Mutations in a minibinder against a bacterial PD(D/E)XK endonuclease domain-containing protein

The target is a bacterial PD(D/E)XK endonuclease domain-containing protein.

Target sequence: MAKRSGVLIGTAGVYFVASQLAAQGFHAAPTFGNAPSVDILVGLPDGSATLSIQVKTTIQALRTRGRGKDKYPHHYEWDVGEKSAKLNRSDLFFAFVDLRRAEEKMPDVFIVPSKVIFRSFDKPYFKSGIKRRWRWHPEIETVSQFKNNWRIPRDYLRTKAKL

Starting binder sequence: SGDEEQRARDRRLIHEVNRLLWRAKRALEAGDEAEAGRALREAVETAEGLTARALARVVIYARVAIGGEEPQAREAIETLERMLRELT

Here is the predicted structure of the unmutated complex.
Amino acid sequence: MAKRSGVLIGTAGVYFVASQLAAQGFHAAPTFGNAPSVDILVGLPDGSATLSIQVKTTIQALRTRGRGKDKYPHHYEWDVGEKSAKLNRSDLFFAFVDLRRAEEKMPDVFIVPSKVIFRSFDKPYFKSGIKRRWRWHPEIETVSQFKNNWRIPRDYLRTKAKL
Amino acid sequence: SGDEEQRARDRRLIHEVNRLLWRAKRALEAGDEAEAGRALREAVETAEGLTARALARVVIYARVAIGGEEPQAREAIETLERMLRELT
Repeated sequence: MAKRSGVLIGTAGVYFVASQLAAQGFHAAPTFGNAPSVDILVGLPDGSATLSIQVKTTIQALRTRGRGKDKYPHHYEWDVGEKSAKLNRSDLFFAFVDLRRAEEKMPDVFIVPSKVIFRSFDKPYFKSGIKRRWRWHPEIETVSQFKNNWRIPRDYLRTKAKL
Repeated sequence: SGDEEQRARDRRLIHEVNRLLWRAKRALEAGDEAEAGRALREAVETAEGLTARALARVVIYARVAIGGEEPQAREAIETLERMLRELT
């Protein structure tokens, strides 16, 4: 299979997440680059509240541990980048997508508040001044609470709509 | 510290259990019910040595990685969940 460009992979992720949000009853509007830190604007159907999503997509996020026949799935990896890793806004969420599963079955989407990602990178290692790889590598157990969990954006929006 | 030693032991046992759970999943996919049963029994037995915190992680892994569609896997997951409830 020919290697897909990072731009096309990112575009596929944005469209997939937007389609899933719409299927779950949200208004979802891709920004198409008109908002540098936001890929999708999301709202309740009545327009009473909104949130922002930044999408991070890769072809093969799932990694194994062990060797040979003892290999087993252990964690995920996504590149976040330094700029994104420093974002901490209550109205900003990341949507992490593993497109490799699309070739076998529907991709999974992990909806993660920016606070969680910010805290993952708020460590001395990333503040040392030495060039670092800003990659999030959550264990399967840790990230499972975000997997296809449309209650996360819904609960946020409903709370904000009541304010 | 003793808390650090316990966390290290928990990590080792979690890896051992998760490896066995995945072996069982592969056996189920191959139709090898006897091997799946052996791996699941060994996974549950190994999980008996976990703290409640570590066992909670194993339960989540079992749900996500092997799933409960196959009867043997479902029974093992339910057993792990029961064990966790008894510790909490």

All structures and binding changes here come from a computational model that judges predicted interfaces; none is measured.

1. Problem: The starting binder is our template, the best design so far. Up, down or flat: where does predicted binding go with tyrosine in place of its Ile60? Solution: Down, a long way. Ile60, on helix 3, rests against the target's Glu141, and with tyrosine the model finds no reliable binding arrangement. The larger ring probably crowds this spot.

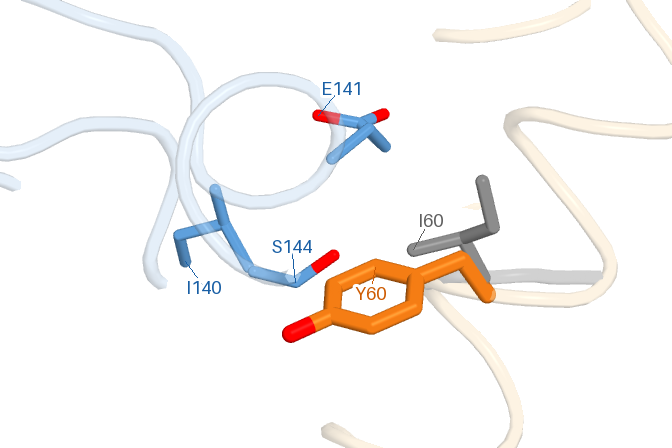
Tyrosine (orange) in place of Ile60 (gray), laid onto the template's pose, with target residues Ile140, Glu141 and Ser144 in blue. Dashes in these pictures mark polar contacts in a single prediction; only those that persist from model to model count as bonds in the text.

2. Problem: With histidine in place of Arg19, on helix 1, is binding tightened or loosened? Solution: Greatly loosened, the model predicts. Arg19 lies along the target's Asp70 and Tyr72, whereas the histidine design cannot be placed with confidence. Shorter and mostly neutral, histidine may lack the reach and charge that suit this acidic neighbor.

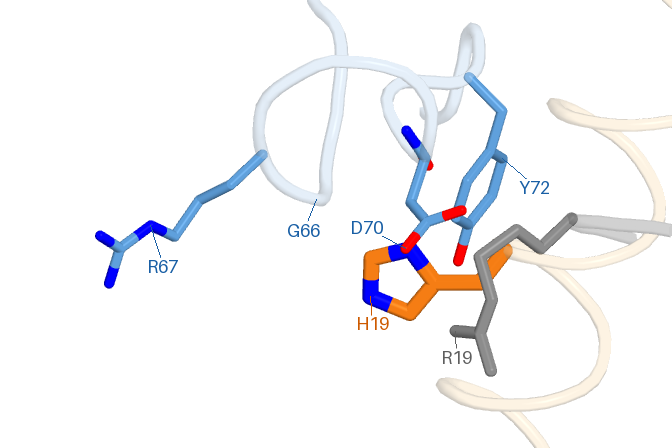
Histidine in place of Arg19, laid onto the template's pose, near target Arg67, Asp70 and Tyr72.

3. Problem: Suppose proline stands in place of Arg57, on helix 3. Is this a poorer binder? Solution: Yes, it is predicted to be far poorer. Arg57 forms a salt bridge with the target's Glu139, and the mutation leaves no trustworthy complex. Proline removes the charge and also lacks a backbone amide hydrogen, so it may distort the helix.

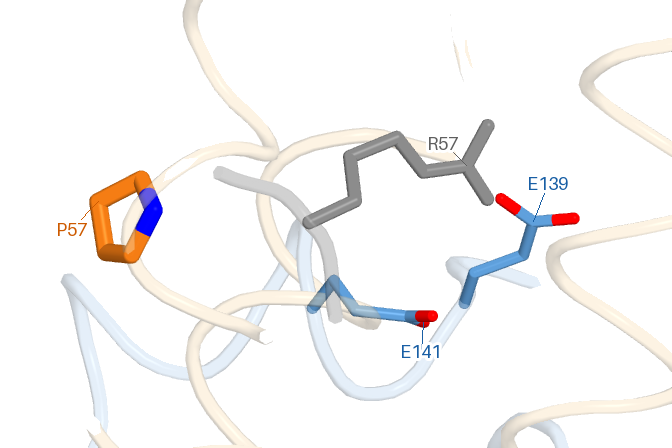
Proline in place of Arg57, laid onto the template's pose, beside target Glu139 and Glu141.

4. Problem: If we want tighter binding, is glutamate in place of Arg26 worth synthesizing? Solution: No, it is expected to bind worse. From helix 1, Arg26 donates a hydrogen bond to the backbone of target Lys69. Glutamate cannot do that and reverses the charge, either of which could matter, though the new design's position is too uncertain to tell.

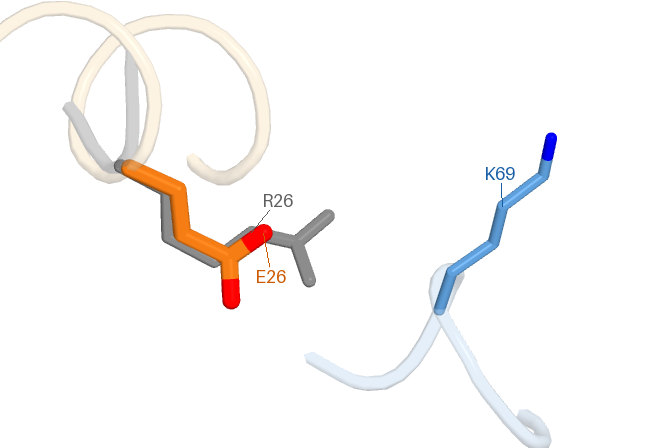
Glutamate in place of Arg26, laid onto the template's pose, with target Lys69.

5. Problem: Does a design with aspartate in place of Asn18 retain less affinity than the template? Solution: Yes, much less in the prediction. Asn18, on helix 1, touches the target's Tyr72 and hydrogen-bonds to its Glu141; with aspartate, no dependable fit emerges. The shape barely changes, so the likely trouble is a negative charge replacing a donor next to that glutamate.

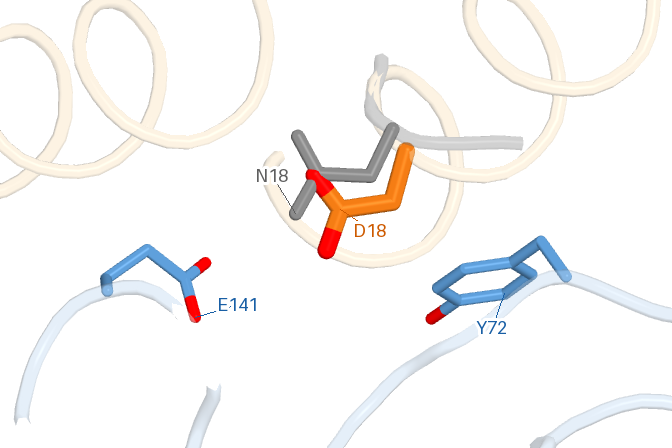
Aspartate in place of Asn18, laid onto the template's pose, with target Tyr72 and Glu141.

6. Problem: Does valine in place of Trp22 make a stronger binder? Solution: No, a far weaker one, as modelled. Trp22 extends from helix 1 to cover Tyr72 and Pro73 on a target strand. The valine design finds no convincing placement, presumably because so small a side chain cannot span those rings.

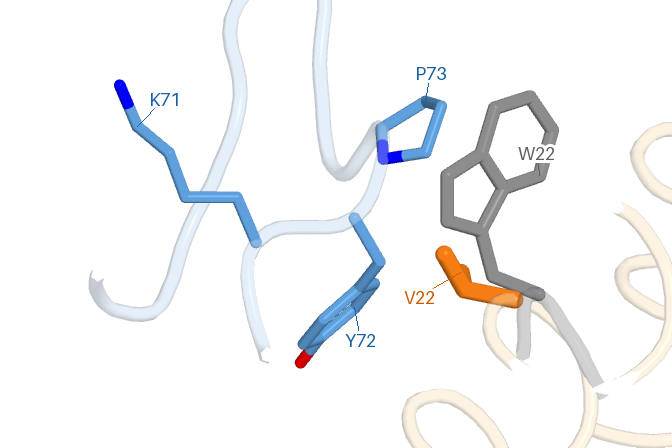
Valine in place of Trp22, laid onto the template's pose, with target Lys71, Tyr72 and Pro73.

7. Problem: With valine in place of Ala65, on helix 3, does predicted binding go up, go down or stay flat? Solution: Up, and this design becomes the template. Alanine has no consistent contact with the target, while valine just grazes target Ile140. The binder's Trp22 also gains a hydrogen bond to the backbone of target Lys71. Extra nonpolar bulk may help seat the helix, but these small changes explain the gain only loosely.

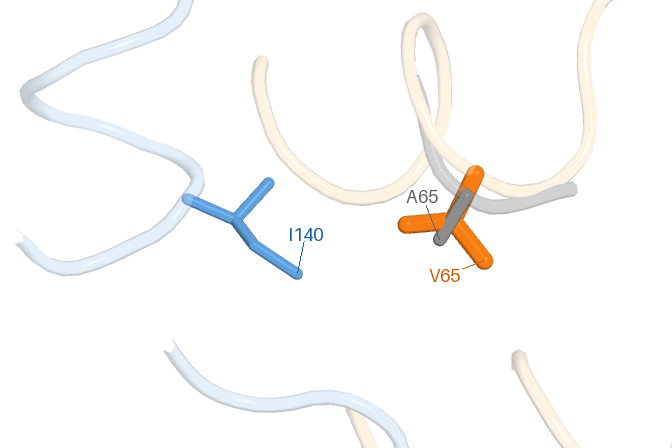
Valine in place of Ala65, with target Ile140.

8. Problem: Does leucine in place of Val65 tighten or loosen binding? Solution: Seemingly neither, by the computation, so the template keeps valine. Leucine sits against the target's Pro73 and Ile140, where valine only brushes the latter. More contact need not bring more predicted affinity, and valine's bulk may already be enough.

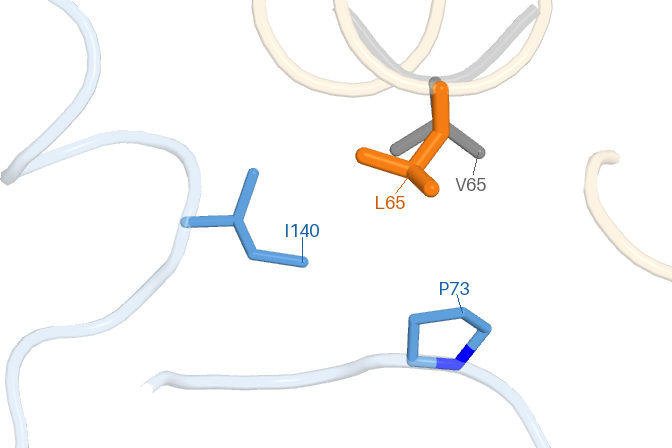
Leucine in place of Val65, with target Pro73 and Ile140.

9. Problem: Suppose we have phenylalanine in place of Arg57. Does the binder become poorer? Solution: No, it is predicted to be about as good, and the template keeps arginine. In this template Arg57 makes salt bridges with the target's Glu139 and Glu141, and phenylalanine leans against the same pair. Packing apparently can stand in for charge here, which suggests that the earlier proline's cost comes from backbone strain or lost bulk.

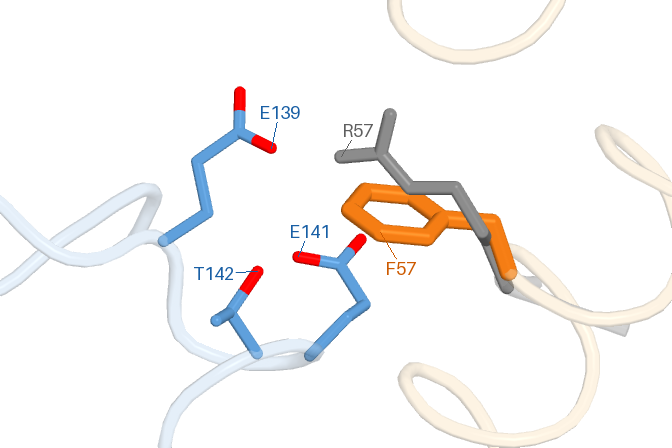
Phenylalanine in place of Arg57, with target Glu139, Glu141 and Thr142.

10. Problem: Is glutamate in place of Tyr61, on helix 3, worth making for tighter binding? Solution: No, its predicted binding is far worse. Tyr61 nestles against the target's Pro73, Ile140 and Glu141 and hydrogen-bonds to the backbone of that proline. The glutamate design has no credible bound arrangement, plausibly because it loses the ring and brings like charges together.

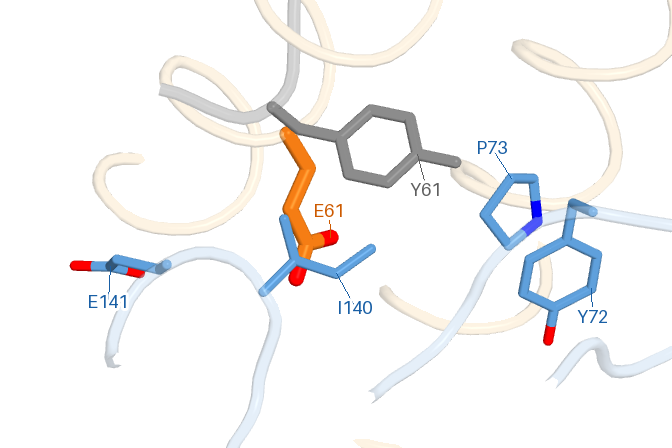
Glutamate in place of Tyr61, with target Tyr72, Pro73, Ile140 and Glu141.

11. Problem: With phenylalanine in place of Tyr61, does the binder keep less affinity than the template? Solution: Yes, its computed affinity is far lower. The ring remains and only the hydroxyl goes, yet the model can no longer position the binder reliably. This points to the hydrogen bond with the backbone of target Pro73 as a key anchor.

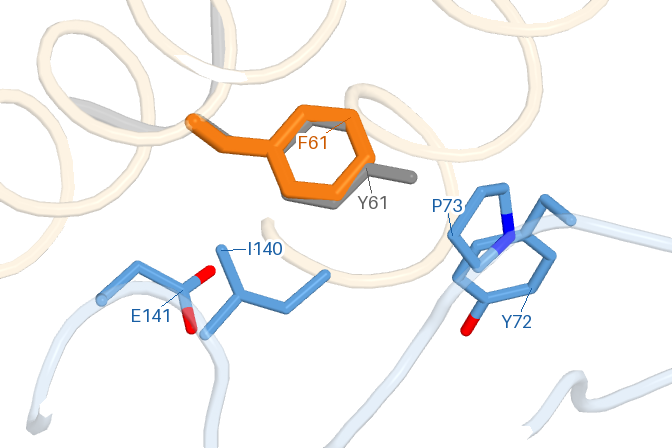
Phenylalanine in place of Tyr61, with target Tyr72, Pro73, Ile140 and Glu141.

12. Problem: Is the design with serine in place of Gly2 a stronger binder? Solution: No, it is expected to bind about as well, and the template stands. At the start of helix 1, neither residue makes lasting contact with the target. The hydrogen bond from binder Trp22 to the backbone of target Lys71 disappears without evident cost, so it probably contributes little.

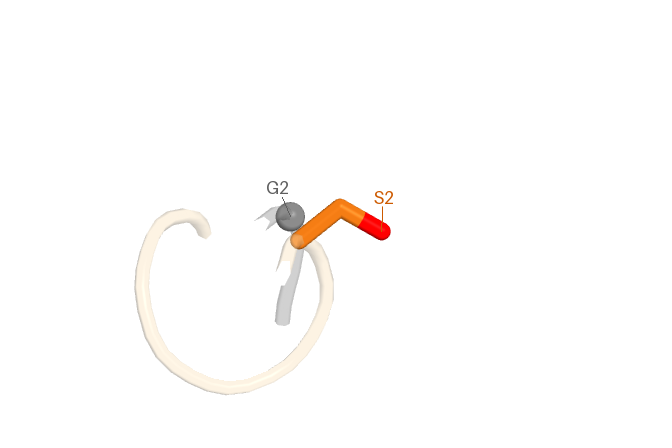
Serine in place of Gly2, with no target residue near enough to draw.

13. Problem: Up, down or flat: what does lysine in place of Ile14, on helix 1, do to predicted binding? Solution: Up, by a wide margin, so Lys14 joins Val65 in the template. Isoleucine hardly reaches the target's Glu141, whereas lysine forms salt bridges with both Glu139 and Glu141. The binder's Arg57 also gains a hydrogen bond to target Thr142. A long, positive side chain seems well matched to this acidic patch.

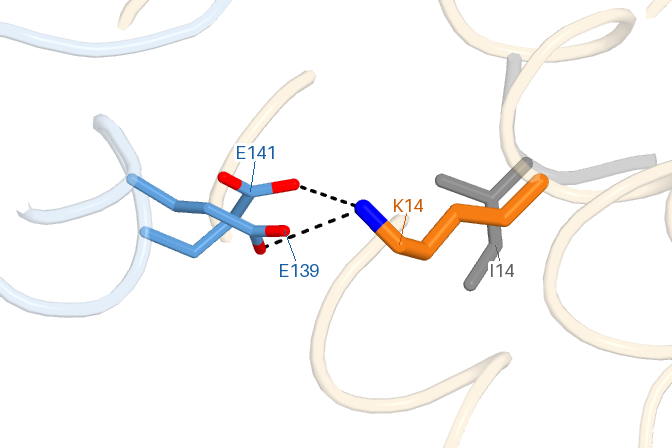
Lysine in place of Ile14, with target Glu139 and Glu141.

14. Problem: With lysine in place of Tyr61, is binding tightened or loosened? Solution: Sharply loosened, in the model, and the template keeps tyrosine. No well-defined complex remains. Although the target's Glu141 is nearby, a positive charge apparently cannot replace the ring's packing and the hydroxyl's bond to the backbone of target Pro73.

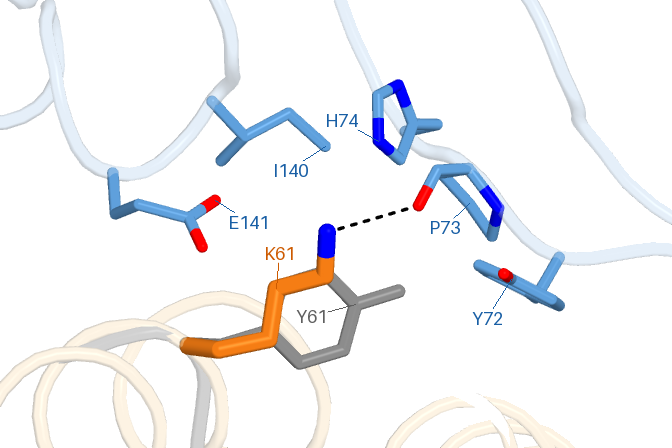
Lysine in place of Tyr61, with target Pro73, His74, Ile140 and Glu141.

15. Problem: Suppose glutamate sits in place of Val64, on helix 3. Is the binder poorer? Solution: No, it is predicted to be better, and this design becomes the template. Valine contacts the target's Ile140. Glutamate keeps that contact, reaches target Ser144 and forms a salt bridge with target Lys147. Its methylene groups probably preserve the packing while its tip adds a charge pair.

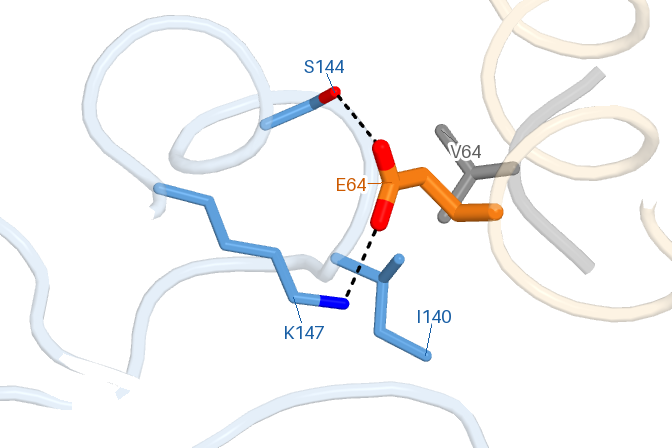
Glutamate in place of Val64, with target Ile140, Ser144 and Lys147.

The best design overall has lysine in place of Ile14, glutamate in place of Val64 and valine in place of Ala65. Its interface is modelled with confidence, and it is predicted to bind far better than the start.

Final binder sequence: SGDEEQRARDRRLKHEVNRLLWRAKRALEAGDEAEAGRALREAVETAEGLTARALARVVIYAREVIGGEEPQAREAIETLERMLRELT

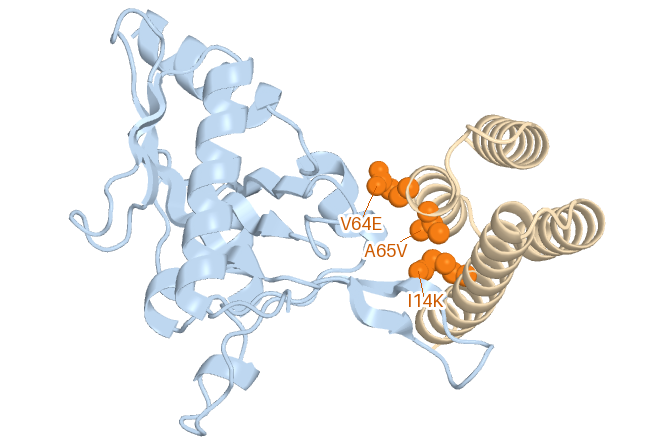
The final complex, with the target pale blue, the binder pale orange, and the binder's Lys14, Glu64 and Val65 as orange spheres.

What, then, does this target want? The predictions favor aromatic anchors at its strand, with binder Trp22 covering target Tyr72 and Pro73, and binder Tyr61 offering a hydroxyl to that proline's backbone. They also favor complementary polar groups: the binder's positive Lys14 facing target Glu139 and Glu141, its Asn18 donating to Glu141, its Arg19 pairing with target Asp70, and its negative Glu64 meeting target Lys147. Binder His15 hydrogen-bonds to target Arg65 and Tyr72, but no mutation tests it.

Elsewhere on the binder, the predictions accept valine or leucine at 65 and, at least before Lys14 is added, arginine or phenylalanine at 57. They disfavor proline at 57, tyrosine in place of the smaller Ile60, acidic residues at 18 or 26, the shorter side chains tried at 19 and 22, and every replacement tried for Tyr61.